# Designing a minibinder for a SoxY domain

How can a small protein cover greasy side chains while satisfying the polar groups around them? This site, on an Ig-like SoxY domain-containing protein from Pseudomonadota, combines strand backbones, a hydrophobic patch and loops bearing charges. A 77-residue minibinder meets it mainly with its second and third strands and their adjoining loops. All structures and binding effects here are computed, not measured.

Target sequence: MTSSKLPSRFVRRRQLVLGSAAGLGAAWLPLNLHAQVAFDQLLKPATAAQVQAIVDEFLKGASPEEKGMKLDMPALGDNPAAVPVKVVLDLPASDELYCQELIILAQGNPHPLACRFNFTALAGTTEVAVRLRLIETQTIRALARLSDGRVLSAQHHITVTAGGCGM

Starting binder: EVYIEVLRVPADAGDEPEFAATVTVSPNVGSSVRINLNRLRLKRLRVRLRLLEGGEEPDLVEVAARPSDDGIVVRLQ

Here is the predicted structure of the unmutated complex.
Amino acid sequence: MTSSKLPSRFVRRRQLVLGSAAGLGAAWLPLNLHAQVAFDQLLKPATAAQVQAIVDEFLKGASPEEKGMKLDMPALGDNPAAVPVKVVLDLPASDELYCQELIILAQGNPHPLACRFNFTALAGTTEVAVRLRLIETQTIRALARLSDGRVLSAQHHITVTAGGCGM
Amino acid sequence: EVYIEVLRVPADAGDEPEFAATVTVSPNVGSSVRINLNRLRLKRLRVRLRLLEGGEEPDLVEVAARPSDDGIVVRLQ
């Protein structure tokens, strides 16, 4: 059960029910349930083990390449509620070689998986941009899986100040 | 969480829309998501959003998106 607050249902599971009105039996909401304990955990950075589990699941045994993708973002986040982050992939405009899946990790946030993109050959996507809420100074990581099986990785360290106007 | 679907609307009315992209965003994403769509310039697109909170039925909001030179932008506010 989860209302506005709650549980832990990931997009992939929900995609399976998108064509159906039924399935998961009940409501949505706490996002924020067991709220006291979960709220406290939401204020703490994720552990290294939690982050590594997400990375390992994405990699599926592949060795990531450190070239071919750029993570464009500032080194200082004066407004930690809206840090601009852009990922640029060095790819041809081709339906044969394209990015299939891209994740962005805020590795010092309580929920490190900030967003996940899935693309088909129709999109031709080479660039994404988001605005992230960051709780503290941390390293942001992007991982991309290409249609030929290669995985690309990029990281960028950002210092976040507590005195920002958007805090 | 918000789930975003980007589909190409086919030229022939009898054909099914085709997925170009999906995006799942957590509360870590504050205001907007932009993706470029280099192979879909000047095509008709359909953008659907779902709020992934409780309940058995997802909330679907269909938004007609206008492609730009840089793709699409979805505002989360």

Each candidate is made from the running best and compared with it. Replacements are always in the binder.

## The amino terminus and the loop between strands

What does E1G do, given that binder Glu1 only grazes target His111?

Prediction: The candidate binds more tightly and becomes the running best. Gly1 has no lasting target contact. The binder shifts, its Val29 gaining target Val130 while its Ile35 loses target Phe119, but these contacts do not clearly explain the gain.

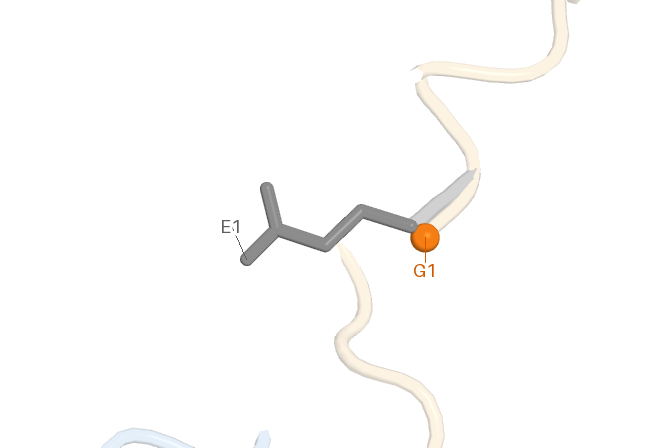
E1G, with no target residue near enough to draw; close-ups show old side chains in gray, new ones in orange and target residues in blue. Throughout, dashed lines are the polar contacts of just the one model drawn; some don't hold up in repeat predictions, and the text doesn't count them.

What about V25L, N28D and G30L together? Binder Val25 rests on target Cys115, Asn28 hydrogen-bonds to target Asn109 and the backbones of His111 and Arg133, and Gly30 pairs with the backbone of target Arg131.

Prediction: The modelled interface improves, and all three are carried forward. Leu25 stays on Cys115, Leu30 gives up the backbone pairing, and Asp28 loses the His111 bond but adds a salt bridge to Arg133. Binder Arg41 also gains one with target Asp95. Charge pairing may help, though no replacement is isolated.

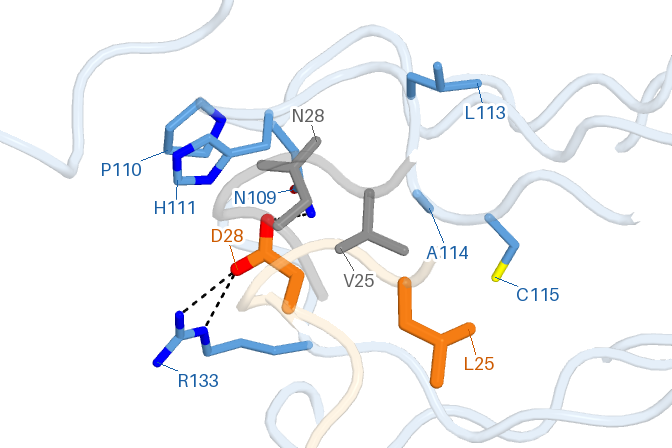
N28D and V25L near target Asn109, His111, Cys115 and Arg133.

## The third strand and the loop after it

Can N36L stand in for binder Asn36, whose side chain hydrogen-bonds to target Thr126 and to the backbones of Thr126 and Glu127?

Prediction: This is a poorer binder. Leu36 keeps the main-chain bonds to target Thr125 and Glu127, but its hydrocarbon side chain cannot replace the amide's hydrogen bonds, which probably accounts for the loss.

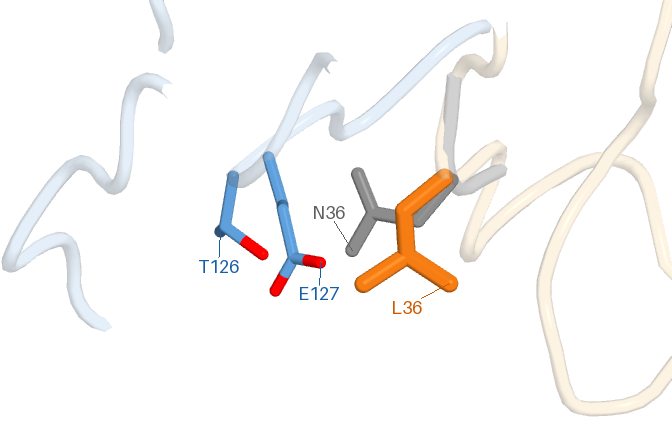
N36L beside target Thr126 and Glu127.

How does N38T fare, where binder Asn38 pairs with the backbone of target Ala123?

Prediction: The replacement is neutral and is not kept. Thr38 preserves the pairing and adds a bond to the backbone of target Gly124. Binder Arg39 gains contacts while Arg41 loses its salt bridge, so the changes may cancel.

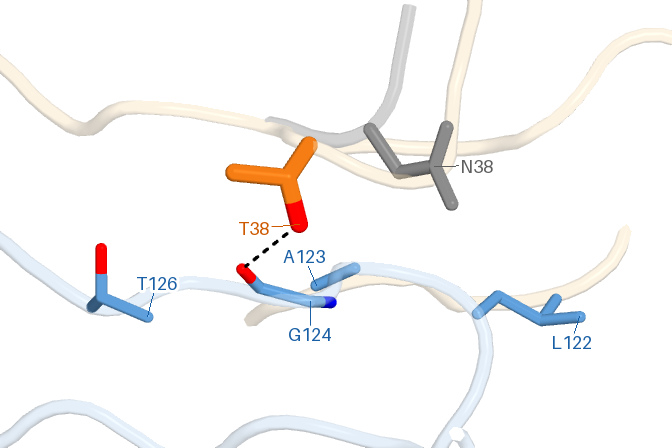
N38T near target Ala123, Gly124 and Thr126.

## The hydrophobic patch and its borders

What happens with A21R, where binder Ala21 lies against target Phe119?

Prediction: It is strongly deleterious, and no reliable complex emerges. A long, charged side chain probably cannot fit where a methyl group meets an aromatic ring.

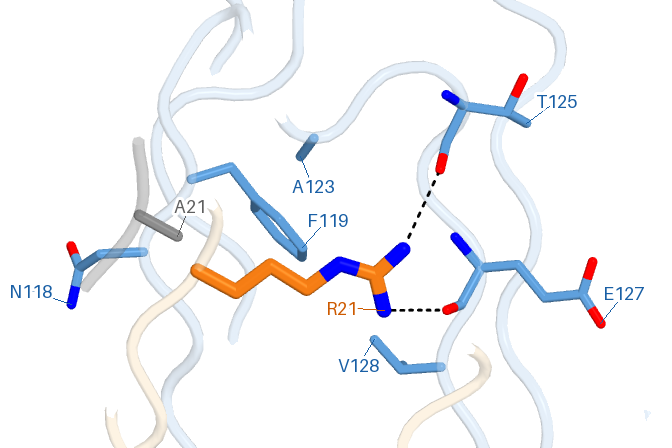
A21R among target Asn118, Phe119 and Val128.

What follows from R8Y, V29T and E56D? Binder Arg8 leans on target Leu122, Val29 touches target Val130, and Glu56 has no persistent contact.

Prediction: The candidate binds far more weakly. Tyr8 and Asp56 make no lasting contact, while Thr29 bonds to the backbones of target His111 and Arg133, and binder Asp28 loses target Asn109. Lost nonpolar contact and a rearranged loop may both contribute.

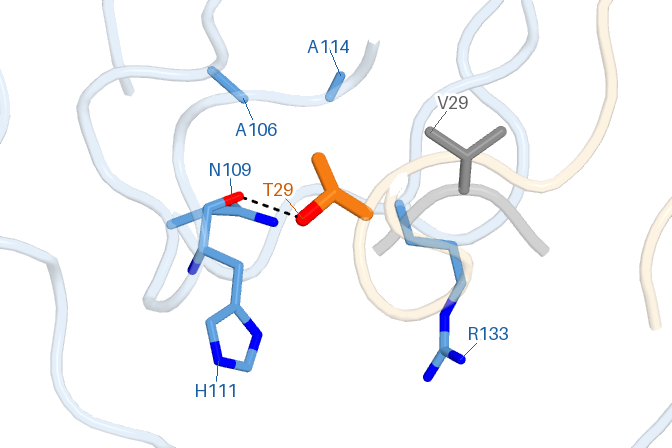
V29T near target Asn109, His111, Ala114 and Arg133.

And V33I, N36L and S68A? Binder Val33 sits against target Phe117 and Val130, Asn36 bonds to target Thr126 and Glu127, and Ser68 holds no target contact.

Prediction: Binding is much worse, with no dependable pose. N36L is already deleterious alone and likely contributes, but the larger loss cannot be assigned to one replacement.

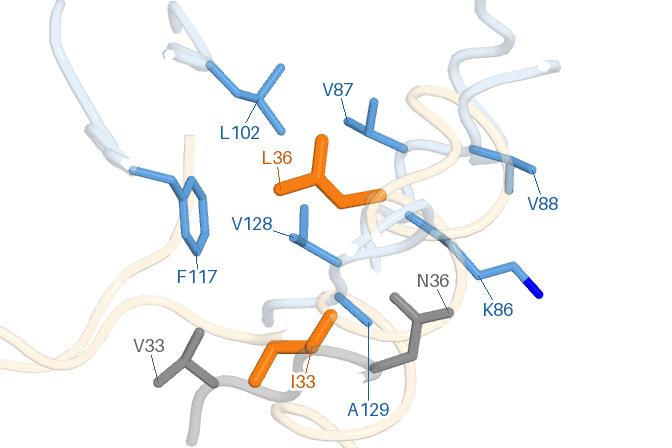
N36L and V33I with target Phe117, Val128 and Ala129.

How do A20V, L30E and L42D combine? Binder Ala20 bonds through its backbone to target Thr120 and touches Ala123, Leu30 brushes target Arg131 and Arg133, and Leu42 lies on target Leu122 and Ala123.

Prediction: Together they are neutral and are not kept. Val20 adds contact with Leu122, and Glu30 pairs with the Arg131 backbone and forms a salt bridge with Arg133. Asp42 disengages, so gains may offset losses.

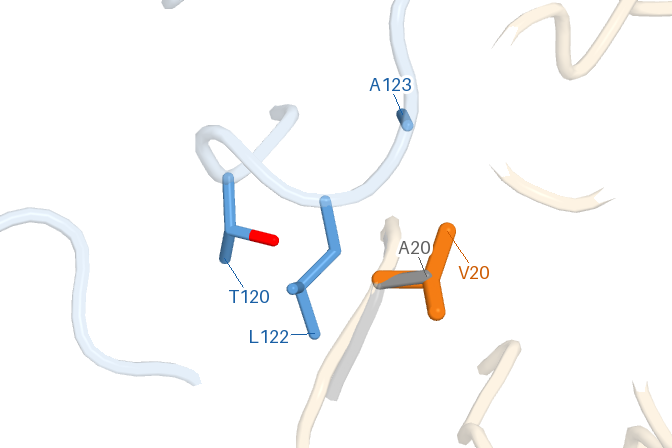
A20V beside target Thr120, Leu122 and Ala123.

## Along the paired strands

Does T22I matter, given that binder Thr22 pairs with the backbone of target Asn118?

Prediction: Binding is essentially unchanged, and the running best stands. Ile22 makes the same pairing. Both side chains are beta-branched and suit a strand, and the hydroxyl appears dispensable.

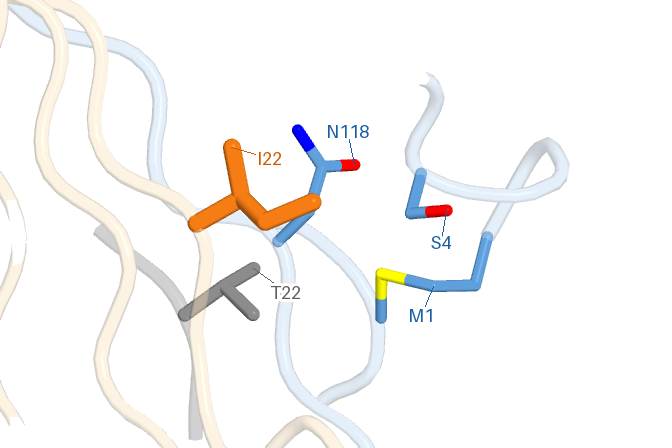
T22I near target Asn118, Met1 and Ser4.

What does V33I do alone, at the binder's contact with target Phe117 and Val130?

Prediction: It is neutral and is not adopted. Ile33 keeps Val130 but loses Phe117. The extra carbon seems tolerated without improving the fit, so this replacement alone does not account for the earlier triple's result.

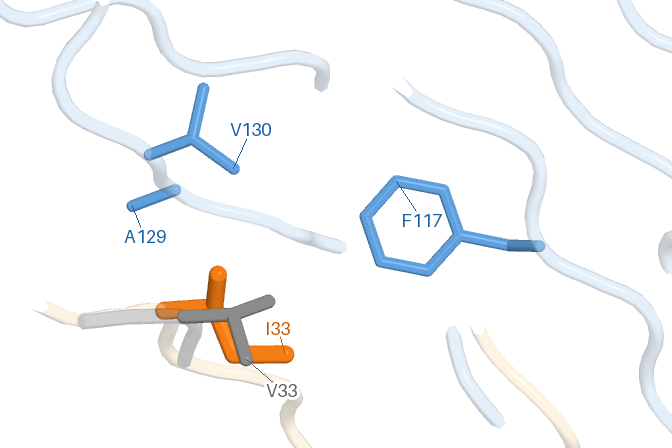
V33I beside target Phe117, Ala129 and Val130.

What of T24E, where binder Thr24 pairs with the backbone of target Arg116?

Prediction: The candidate binds about as well and is set aside. Glu24 keeps the pairing but forms no salt bridge with the arginine, suggesting that the main chain does the work here.

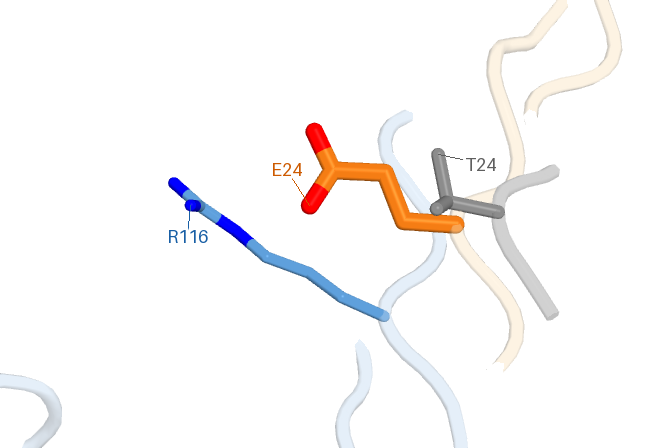
T24E beside target Arg116.

## Strands and loops together

What comes of A20E, D28L and V29Y? Binder Ala20 meets target Thr120 and Ala123, Asp28 bonds to target Asn109 and Arg133, and Val29 touches target Val130.

Prediction: The combination is strongly deleterious and yields no trustworthy pose. Leucine cannot make aspartate's polar bonds, and the other two replacements add bulk at nonpolar contacts. Any of these could be responsible.

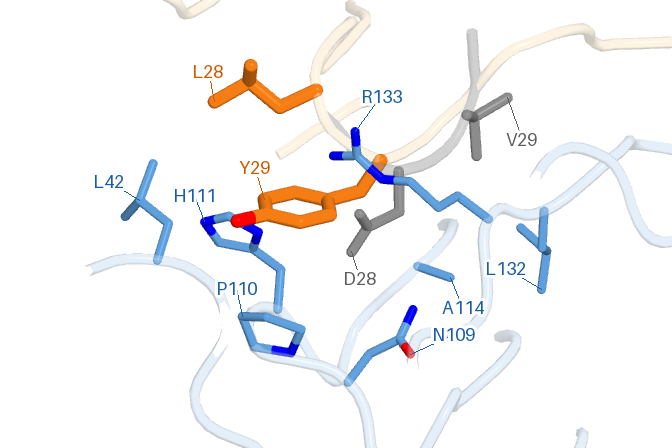
V29Y and D28L near target Asn109, His111, Leu132 and Arg133.

How do V33S, R34K and E56G fare? Binder Val33 contacts target Phe117 and Val130, and Glu56 has no stable partner. Binder Arg34, though close to positive target Lys86, forms a salt bridge with target Glu127 and pairs with the Ala129 backbone.

Prediction: The modelled interface deteriorates sharply. Ser33 trades its hydrophobic contacts for a bond to the backbone of target Arg131, and Lys34 only skims Ala129. The third strand probably loses its grip, although the replacements cannot be separated.

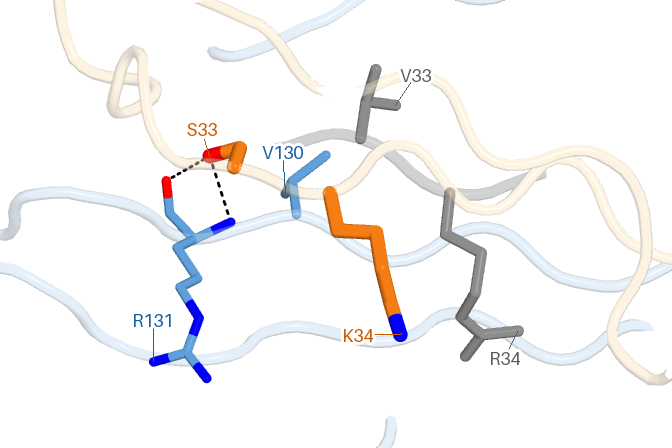
R34K and V33S near target Val130 and Arg131.

What about A20Q, S26N and L42V? Binder Ala20 meets target Thr120 and Ala123, Ser26 bonds to the backbone of target Ala114 through both main chain and hydroxyl, and Leu42 covers target Leu122 and Ala123.

Prediction: This is a much poorer binder, with no well-defined pose. Position 20 may accept compact valine more readily than long, polar glutamine or glutamate, but none is tested alone. Losing the serine hydroxyl could also matter.

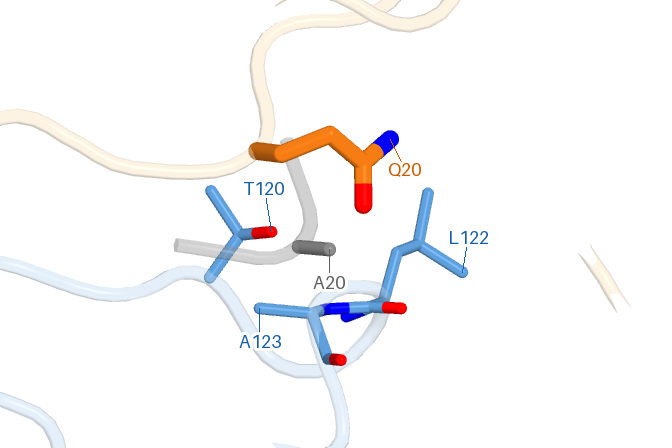
A20Q beside target Thr120, Leu122 and Ala123.

What is the effect of E18K, I35V and L42E? Binder Glu18 and Leu42 touch target Leu122, Leu42 also reaches Ala123, and Ile35 lies against target Phe117 and Val128.

Prediction: The candidate binds far worse. Lys18 still touches Leu122, Val35 exchanges Val128 for target Phe119, and Glu42 disengages. Position 42 also disengages in the neutral candidate containing L42D, so that alone is an unlikely explanation. Altered packing at 35 or the charge reversal at 18 may contribute.

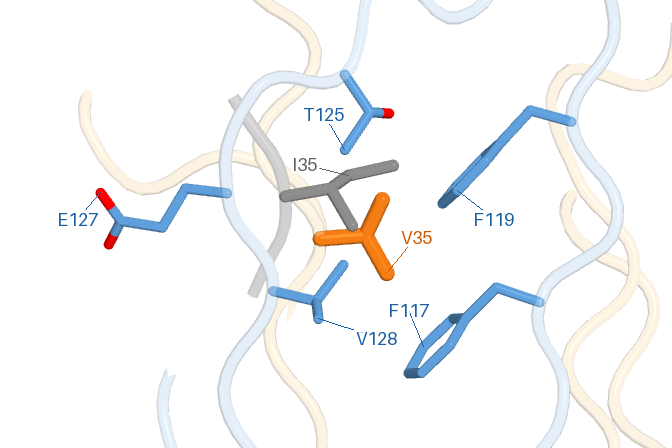
I35V among target Phe117, Phe119 and Val128.

## Around target Asp95 and Ala123

What does R41E do? Binder Arg41 forms a salt bridge with target Asp95, bonds to the Ala121 backbone and touches Leu122.

Prediction: The charge reversal is neutral and is not retained. Glu41 has no lasting contact, but binder Arg39 moves against Asp95 and Asn38 engages target Gly124. These neighbors plausibly compensate.

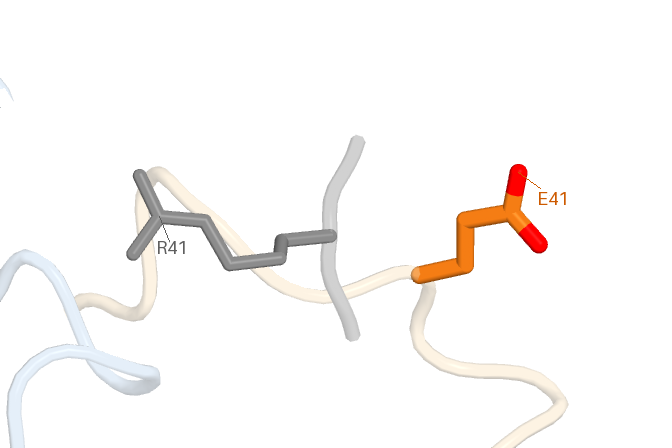
R41E, with no target residue near enough to draw.

What results from V23E, N38Y and E56P? Binder Val23 rests on target Phe117, Asn38 pairs with the backbone of target Ala123, and Glu56 has no regular contact.

Prediction: Binding is far weaker. Glu23 puts a charge against Phe117, Tyr38 loses the pairing that both asparagine and threonine make, and Pro56 remains unengaged. Burying a charge and disturbing the loop are plausible costs, and proline could also strain the binder's fold.

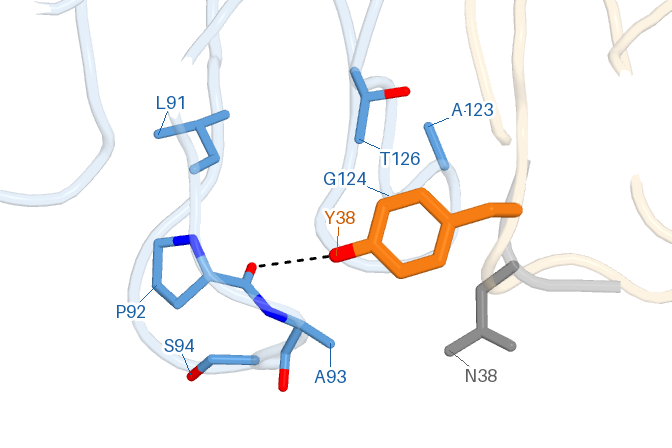
N38Y near target Ser94, Ala123 and Gly124.

## What this target favors

The best design carries E1G, V25L, N28D and G30L. It is predicted to bind better than the starting design, with a confidently modelled interface.

Final binder: GVYIEVLRVPADAGDEPEFAATVTLSPDVLSSVRINLNRLRLKRLRVRLRLLEGGEEPDLVEVAARPSDDGIVVRLQ

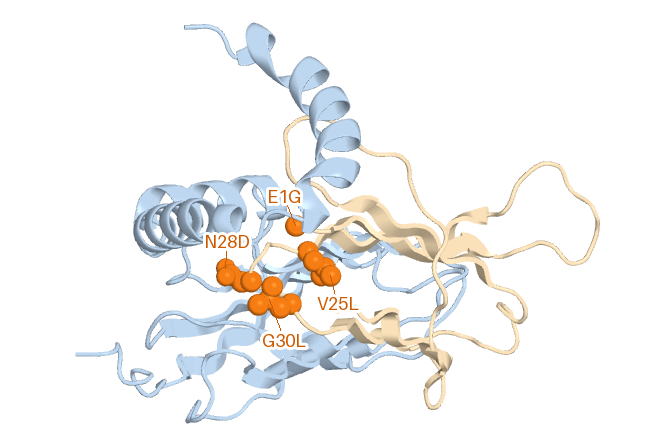
The final complex, with the target in pale blue, the binder in pale orange and side chains that differ from the start as orange spheres.

The predictions favor a binder that pairs backbones on both sides of the hydrophobic patch: binder positions 20, 22, 24 and 26 along target Thr120 to Ala114, and 34, 36 and 38 along target Ala129 to Ala123. Between these pairings, nonpolar binder side chains at 21, 23, 25, 33 and 35 cover target Cys115, Phe117, Phe119, Val128 and Val130.

The clearest preferences, from single replacements, are alanine over arginine at binder position 21 and hydrogen-bonding asparagine over leucine at 36. Combined replacements suggest, less firmly, a compact residue at 20, serine at 26, valine at 29, isoleucine at 35, and charge partners for target Arg133 and Glu127 in binder Asp28 and Arg34. Binder positions 22, 24, 33, 38 and 41 each accept an alternative without predicted gain.

Above all, the predictions argue against placing charged or bulky side chains on the hydrophobic patch, and against removing the polar bonds to target Thr126 and Glu127.